Client: The target is the Hpt domain-containing protein from Marinospirillum celere.

Target sequence: MVLNELRELRLGFVHGLASRYQRIDRALVTKSLFDLYKEIHNLAGAAGAYQFEELGQQALQLDALLRVQLNKVDSETVDWVPITQEVQVVLTLTQQAIKGQ

Starting nanobody: EVQLVESGGGLVQAGGSLRLSCAASGSPISKYILGWYRQAPGKQRVVVASITSSSTAFYSNSVKGRFTISRDNAKNTVYLQMNSLKPEDTAVYYCWLYRSISDDYWGQGTQVTVSS

Predicted structure:
Amino acid sequence: MVLNELRELRLGFVHGLASRYQRIDRALVTKSLFDLYKEIHNLAGAAGAYQFEELGQQALQLDALLRVQLNKVDSETVDWVPITQEVQVVLTLTQQAIKGQ
Amino acid sequence: EVQLVESGGGLVQAGGSLRLSCAASGSPISKYILGWYRQAPGKQRVVVASITSSSTAFYSNSVKGRFTISRDNAKNTVYLQMNSLKPEDTAVYYCWLYRSISDDYWGQGTQVTVSS
Repeated sequence: MVLNELRELRLGFVHGLASRYQRIDRALVTKSLFDLYKEIHNLAGAAGAYQFEELGQQALQLDALLRVQLNKVDSETVDWVPITQEVQVVLTLTQQAIKGQ
Repeated sequence: EVQLVESGGGLVQAGGSLRLSCAASGSPISKYILGWYRQAPGKQRVVVASITSSSTAFYSNSVKGRFTISRDNAKNTVYLQMNSLKPEDTAVYYCWLYRSISDDYWGQGTQVTVSS
């Protein structure tokens, strides 16, 4: 009974991943730091809960990096090179999760 | 549970170097991002450097080119090599590990004092 409920929640999460993929990609292309953070933060919270461990771990690392960039106290510029690299890792894992259903 | 213990702080002349170490226990660090924050008297705790599980490093602008973060997963330890130290680097330096949403771990801090 509990396992069936988790499986149904996991399927619901996977069905939403294509939309998450598109929103993350758009936020990266438009260099919208706030939108990217919101999408990654929500993904990190959800992916670990539904046994997508690698996706969850990479999303958490990216969440931490984006949080630091959002909370800068002076006019430091965002370094998009490593952010783009980490977003591409997350997008690849998201696509793998979509295809693995 | 996860514990972080910093070492290597101290008093040093401007232009000098220090190497901070942070030994983790209670969990392997291999999957997690770690970093160093610092807090000067009367100021907010701010990021200095962070390092991903794949050893990609990120630095605040104030320390780029002078500080190097590294990790040794086999020793469960993260390091901060601090070169060309300035009086404005004087602070308590904290090791940080980010495990999950709202699940941050902090060491107790190590004092670095840079005299002019």

Consultant: None of these binders has been made or tested; every structure and binding effect is a prediction.

Client: Numbering sequentially along each chain, what is the verdict on the binder mutation T52Q?

Consultant: Detrimental, by prediction. In CDR2, T52 rests against the target's L65, while the glutamine variant has no reliable placement. A longer polar side chain may fit poorly there. The starting design remains the parent.

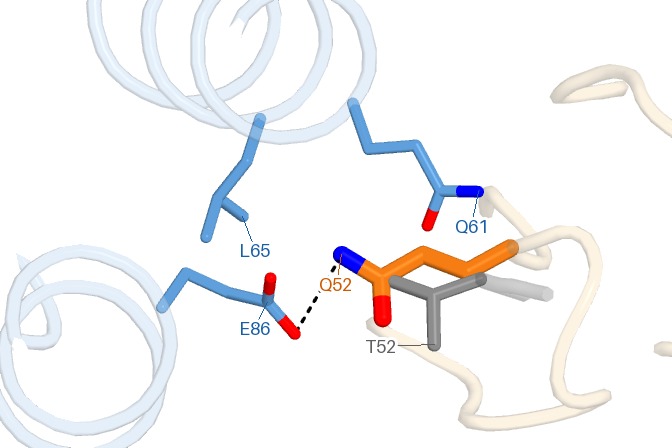
T52Q near the target's Q61, L65 and E86, with the old side chain gray, the new one orange and target residues blue. Each close-up shows one of several predicted models, with close polar atoms joined by dashes; only those that persist from model to model count as bonds in the text.

Client: Is Y32F something I'd regret ordering?

Consultant: Probably; predicted binding gets worse. This CDR1 tyrosine only grazes the target's Q57 and Q61, yet removing its hydroxyl leaves the binding mode uncertain. Such light contacts don't explain the loss.

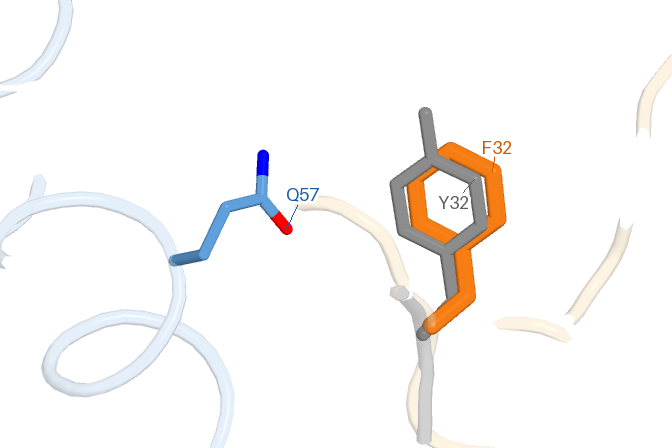
Y32F laid onto the parent's pose, beside the target's Q57.

Client: Could you say whether Y32R is a favourable change?

Consultant: No, it is predicted to be unfavourable. A flexible, charged side chain replaces the ring near the target's Q57 and Q61, and no dependable complex emerges. With phenylalanine also worse, tyrosine may suit this loop in ways its contacts don't reveal.

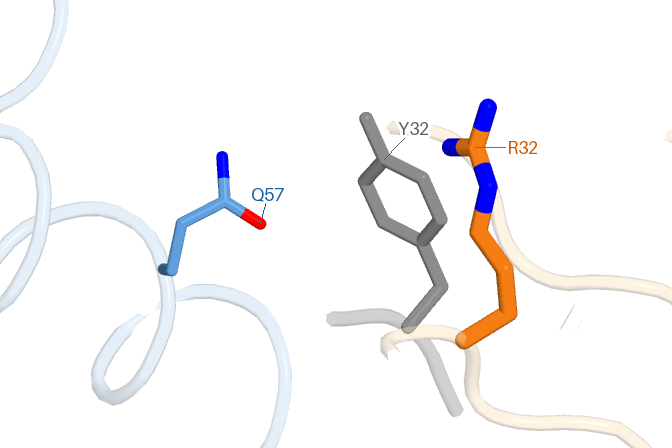
Y32R beside the target's Q57.

Client: What does Y98D do to binding?

Consultant: It weakens predicted binding. In CDR3, Y98 lies against the target's L60 and A64 and hydrogen-bonds to its D63. The variant's position is unresolved, but aspartate would presumably give up that nonpolar cover and bring negative charge toward D63.

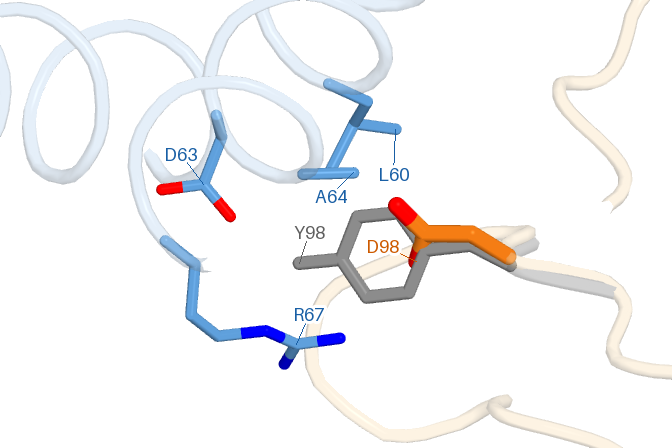
Y98D laid onto the parent's pose, with the target's L60, D63, A64 and R67.

Client: Could S54Y give the binder a tighter hold?

Consultant: No, a looser hold is expected. This CDR2 serine just brushes the target's E86, and the tyrosine variant cannot be placed with confidence. A bulky ring may be hard to accommodate at this edge of the interface.

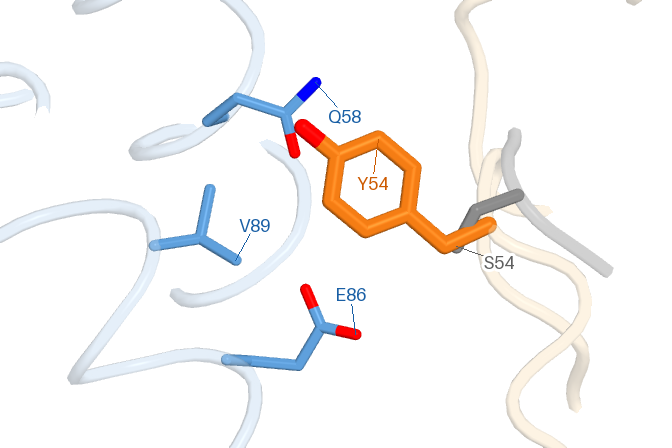
S54Y near the target's Q58, E86 and V89.

Client: Verdict on D104Y?

Consultant: Detrimental in the prediction. D104, in CDR3, forms a salt bridge with the target's R67. The variant has no trustworthy pose, and a neutral tyrosine cannot supply that charge pairing, which is the likely cost.

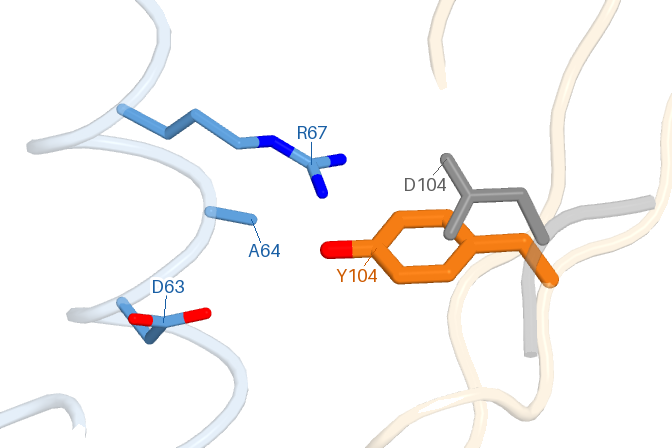
D104Y laid onto the parent's pose, with the target's D63, A64 and R67.

Client: Would I regret ordering I101W?

Consultant: No, it improves predicted binding and becomes the parent. The CDR3 isoleucine touches the target's H41, A44 and L60; tryptophan keeps those and extends to G45 and D63. Its broad ring plausibly covers more of the surface left open by small alanine and glycine residues.

Elsewhere, the binder's T52 gains a hydrogen bond to the target's E86, and S53 gains one to Q58. The binder's I33 loses contact with A64, and Y98 loses its bond to D63.

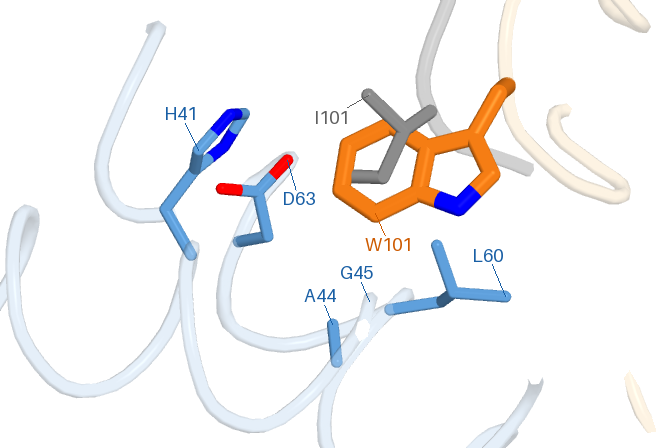
I101W with the target's H41, A44, G45, L60 and D63.

Client: Is I33N a favourable change?

Consultant: No, it is computed to be strongly unfavourable. In CDR1, I33 leans on the target's Q61 and makes a backbone hydrogen bond to it. With asparagine, the docking becomes uncertain. The backbone atoms are still available, so losing the nonpolar side chain seems the likelier cause.

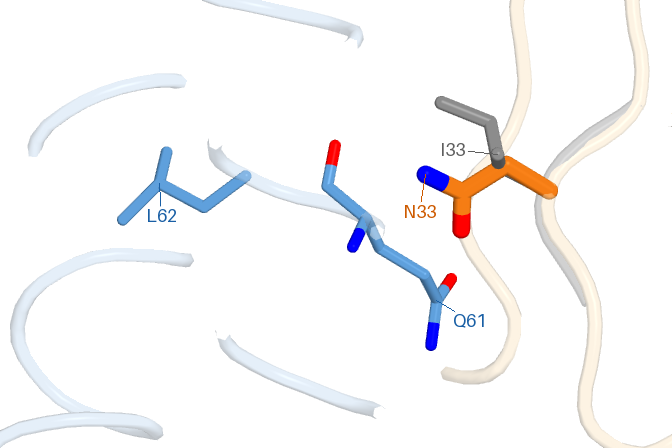
I33N laid onto the parent's pose, near the target's Q61 and L62.

Client: What does W101Y do to binding?

Consultant: It greatly weakens predicted binding. W101 spans the target's H41, A44, G45, L60 and D63, whereas the tyrosine variant finds no convincing placement. An aromatic ring alone seems insufficient, and the hydroxyl may sit badly on this patch.

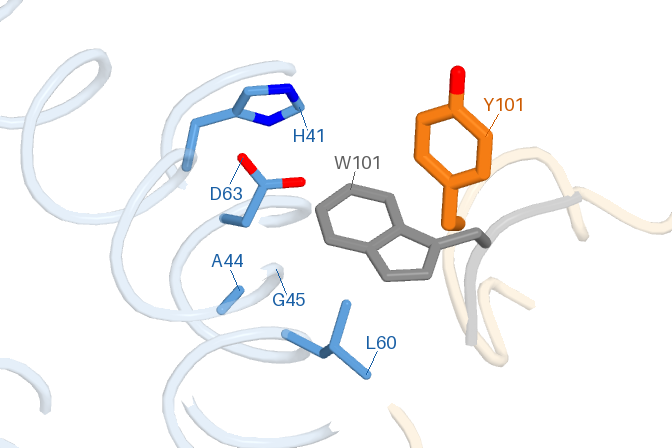
W101Y with the target's H41, A44, G45, L60 and D63.

Client: Could S50L tighten the hold?

Consultant: Yes, a much tighter hold is predicted, and this becomes the parent, with I101W retained. The CDR2 serine hardly reaches the target's L65, while leucine settles against its V68. It probably fills an underused space with hydrocarbon, matching those nonpolar target residues.

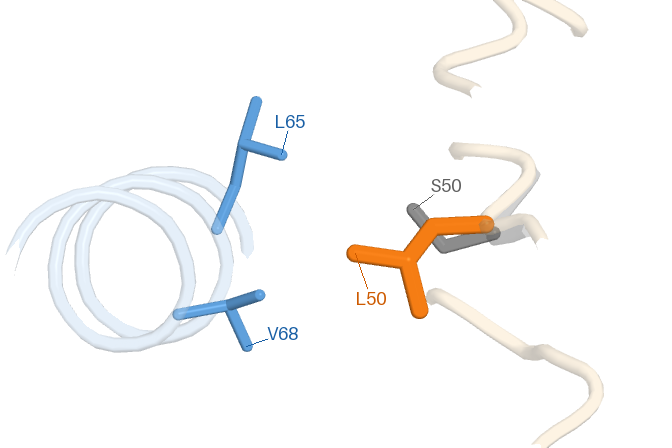
S50L beside the target's L65 and V68.

Client: Verdict on R99Y?

Consultant: Detrimental, as modelled. R99, in CDR3, makes a backbone hydrogen bond to the target's Q57; tyrosine loses it and only skims L60. The binder's Y32 also loses contact with Q57, I33 its backbone bond to Q61, and F58 its contact with E86. New backbone bonds from the binder's K31 to Q57 and Q61, and a contact from F58 to Q69, apparently don't compensate.

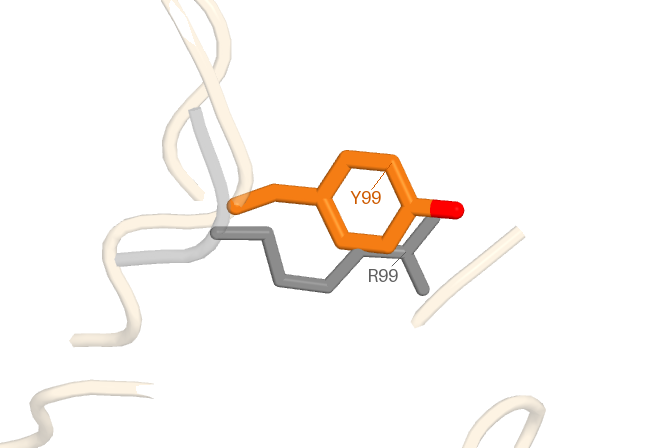
R99Y, with no target residue close enough to be drawn.

Client: Is S53D an order I'd regret?

Consultant: Probably; predicted binding gets much worse. This CDR2 serine hydrogen-bonds to the target's Q58 and Q61, engaging Q61 through the backbone too. No reliable arrangement emerges with aspartate, which cannot donate a hydrogen bond as the hydroxyl does and may be repelled by the target's nearby E86.

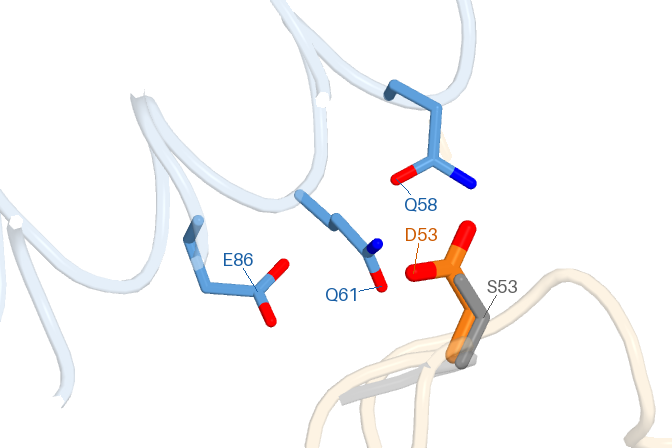
S53D laid onto the parent's pose, with the target's Q58, Q61 and E86.

Client: Could you say whether F58D is favourable?

Consultant: No, the prediction is strongly unfavourable. In CDR2, F58 lies across the target's L65, P82, I83 and E86. With aspartate the binder shifts, and this position meets the target's V2 instead. The binder's I33 and R99 lose their backbone bonds, and W101 leaves the target's A44. A short, charged group is probably a poor match for the largely nonpolar patch the ring covered.

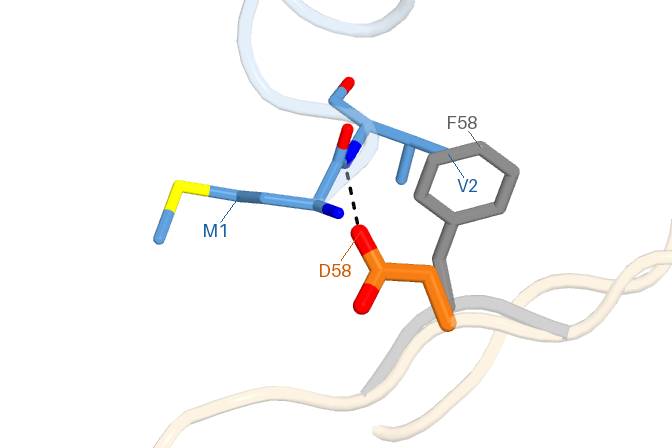
F58D, with the parent laid onto the new pose, near the target's M1 and V2.

Client: What does W101L do to binding?

Consultant: Nothing notable; predicted binding holds steady, and the parent keeps tryptophan. Leucine preserves contact with the target's H41, A44 and L60 but not D63, while contacts shuffle around the binder's K31, I33 and F58. In this parent, nonpolar coverage seems to matter more than ring size. The contacts don't explain why leucine matches tryptophan when isoleucine fell short in the earlier background.

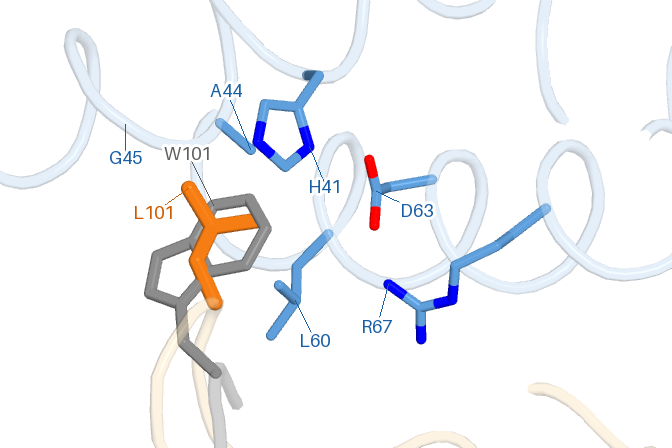
W101L with the target's H41, A44, G45, L60, D63 and R67.

Client: Could K31R give a tighter hold?

Consultant: No, the predicted hold stays similar, so lysine stays. In CDR1, K31 has only glancing contact with the target's Q57 and Q61, and R31 makes backbone hydrogen bonds to both. Those bonds don't require an arginine side chain, and the charge is unchanged, which may be why little follows.

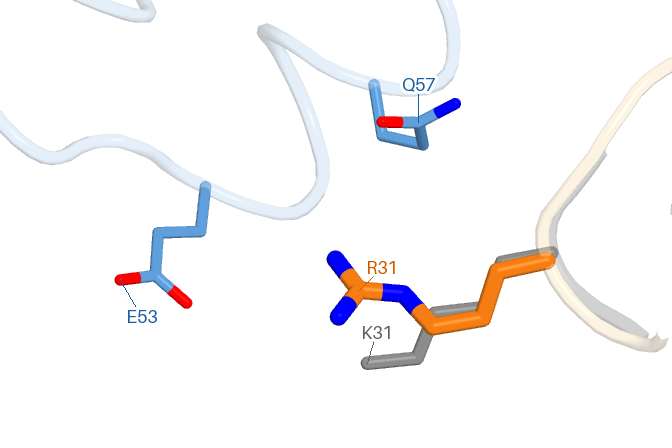
K31R near the target's E53 and Q57.

Client: Verdict on T52S?

Consultant: Neutral, by prediction, and the parent keeps threonine. Serine retains the hydrogen bond to the target's E86 but loses the close packing against it. The binder's K31 gains a backbone bond to Q57, and T56 a contact with Q85. A small hydroxyl-bearing residue appears to be enough here.

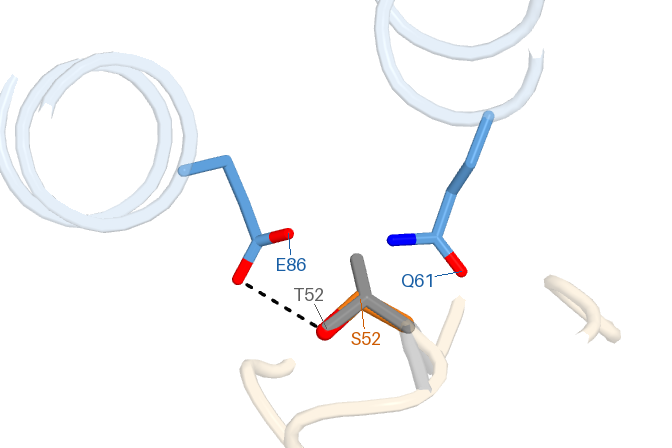
T52S with the target's Q61 and E86.

Client: Would I regret ordering F58Y?

Consultant: No, predicted binding improves, and F58Y joins S50L and I101W in the parent. The ring keeps the target's L65 and P82, trading I83 and E86 for V68, Q69 and K72. Tyrosine plausibly preserves the nonpolar packing while its hydroxyl suits the polar rim.

The rest adjusts too, so the gain may not be purely local. The binder's Y98 gains a hydrogen bond to R67, K31 a backbone bond to Q61, and T56 a contact with Q85. Its I33 and R99 lose their backbone bonds, and N61 loses contact with the target's E76.

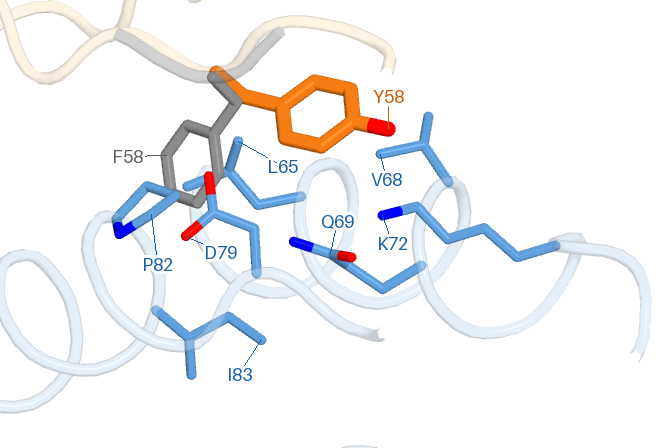
F58Y with the target's L65, V68, Q69, K72, D79, P82 and I83.

Client: Is T52N a favourable change?

Consultant: No, it is predicted to be highly unfavourable. T52 now nestles against the target's L65 and E86 and hydrogen-bonds to E86; the asparagine variant has no credible pose. As with glutamine, an amide seems unable to stand in for the compact hydroxyl.

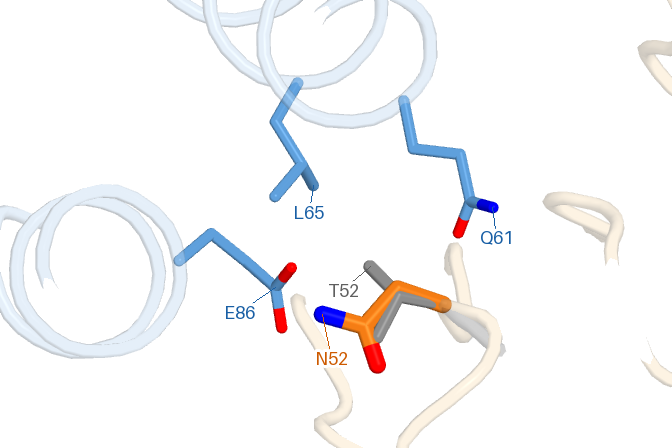
T52N laid onto the parent's pose, with the target's Q61, L65 and E86.

Client: What does T52L do to binding?

Consultant: It weakens predicted binding, so threonine stays. Leucine touches the target's Q61 and E86, but gives up L65 and cannot hydrogen-bond to E86 through its side chain. The binder's L50 also loses L65, and Y98 its bond to R67, though W101 reaches G45 and swaps packing against D63 for a hydrogen bond. Extra bulk apparently cannot replace the hydroxyl.

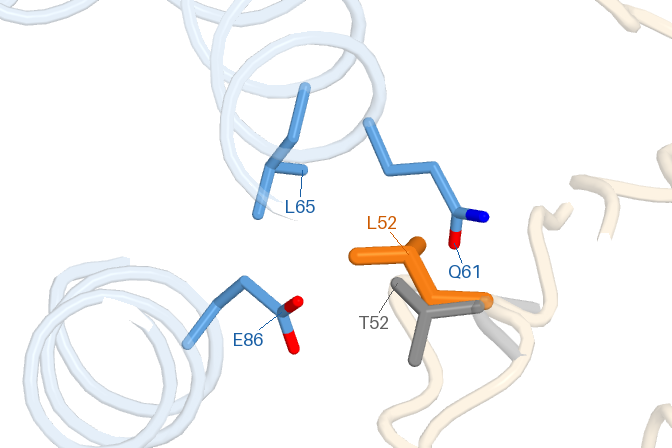
T52L with the target's Q61, L65 and E86.

Client: Which design is best overall?

Consultant: The one carrying S50L, F58Y and I101W. It is predicted to bind far better than the starting nanobody, with a confidently modelled interface.

Final sequence: EVQLVESGGGLVQAGGSLRLSCAASGSPISKYILGWYRQAPGKQRVVVALITSSSTAYYSNSVKGRFTISRDNAKNTVYLQMNSLKPEDTAVYYCWLYRSWSDDYWGQGTQVTVSS

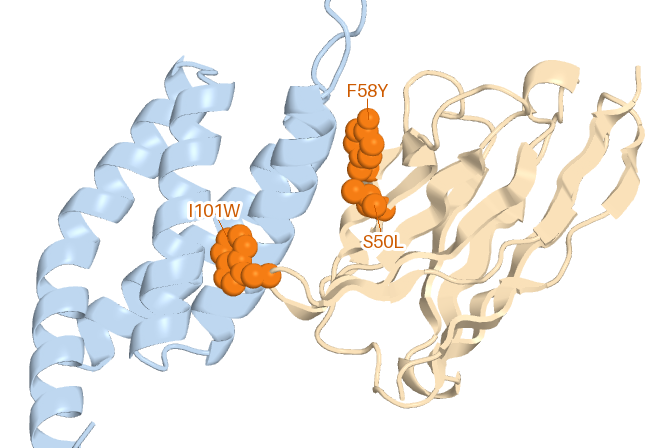
The final complex, with the target pale blue, the binder pale orange and side chains that differ from the start as orange spheres.

Client: What does this target want from a binder?

Consultant: The predictions favour nonpolar cover along the target's helical face. Its L65 and V68 are met by the binder's I33, framework V47, L50 and Y58, with leucine at 50 giving the largest predicted step and tyrosine preferred to phenylalanine at 58. The target's H41, A44 and L60 suit tryptophan or leucine at binder position 101, while the binder's Y98 covers L60 and A64.

Around that core, they favour small hydroxyl side chains: threonine or serine at binder position 52 for the target's E86, and serine at 53 for Q58 and Q61. The binder's Y32, S54, R99 and D104 are best retained on this evidence, while 31 accepts lysine or arginine.

They disfavour aspartate at binder positions 53, 58 and 98, asparagine at 33, and amides or leucine at 52. Added aromatic bulk is no general remedy either: tyrosine lowers predicted binding at 54, 99, 101 and 104.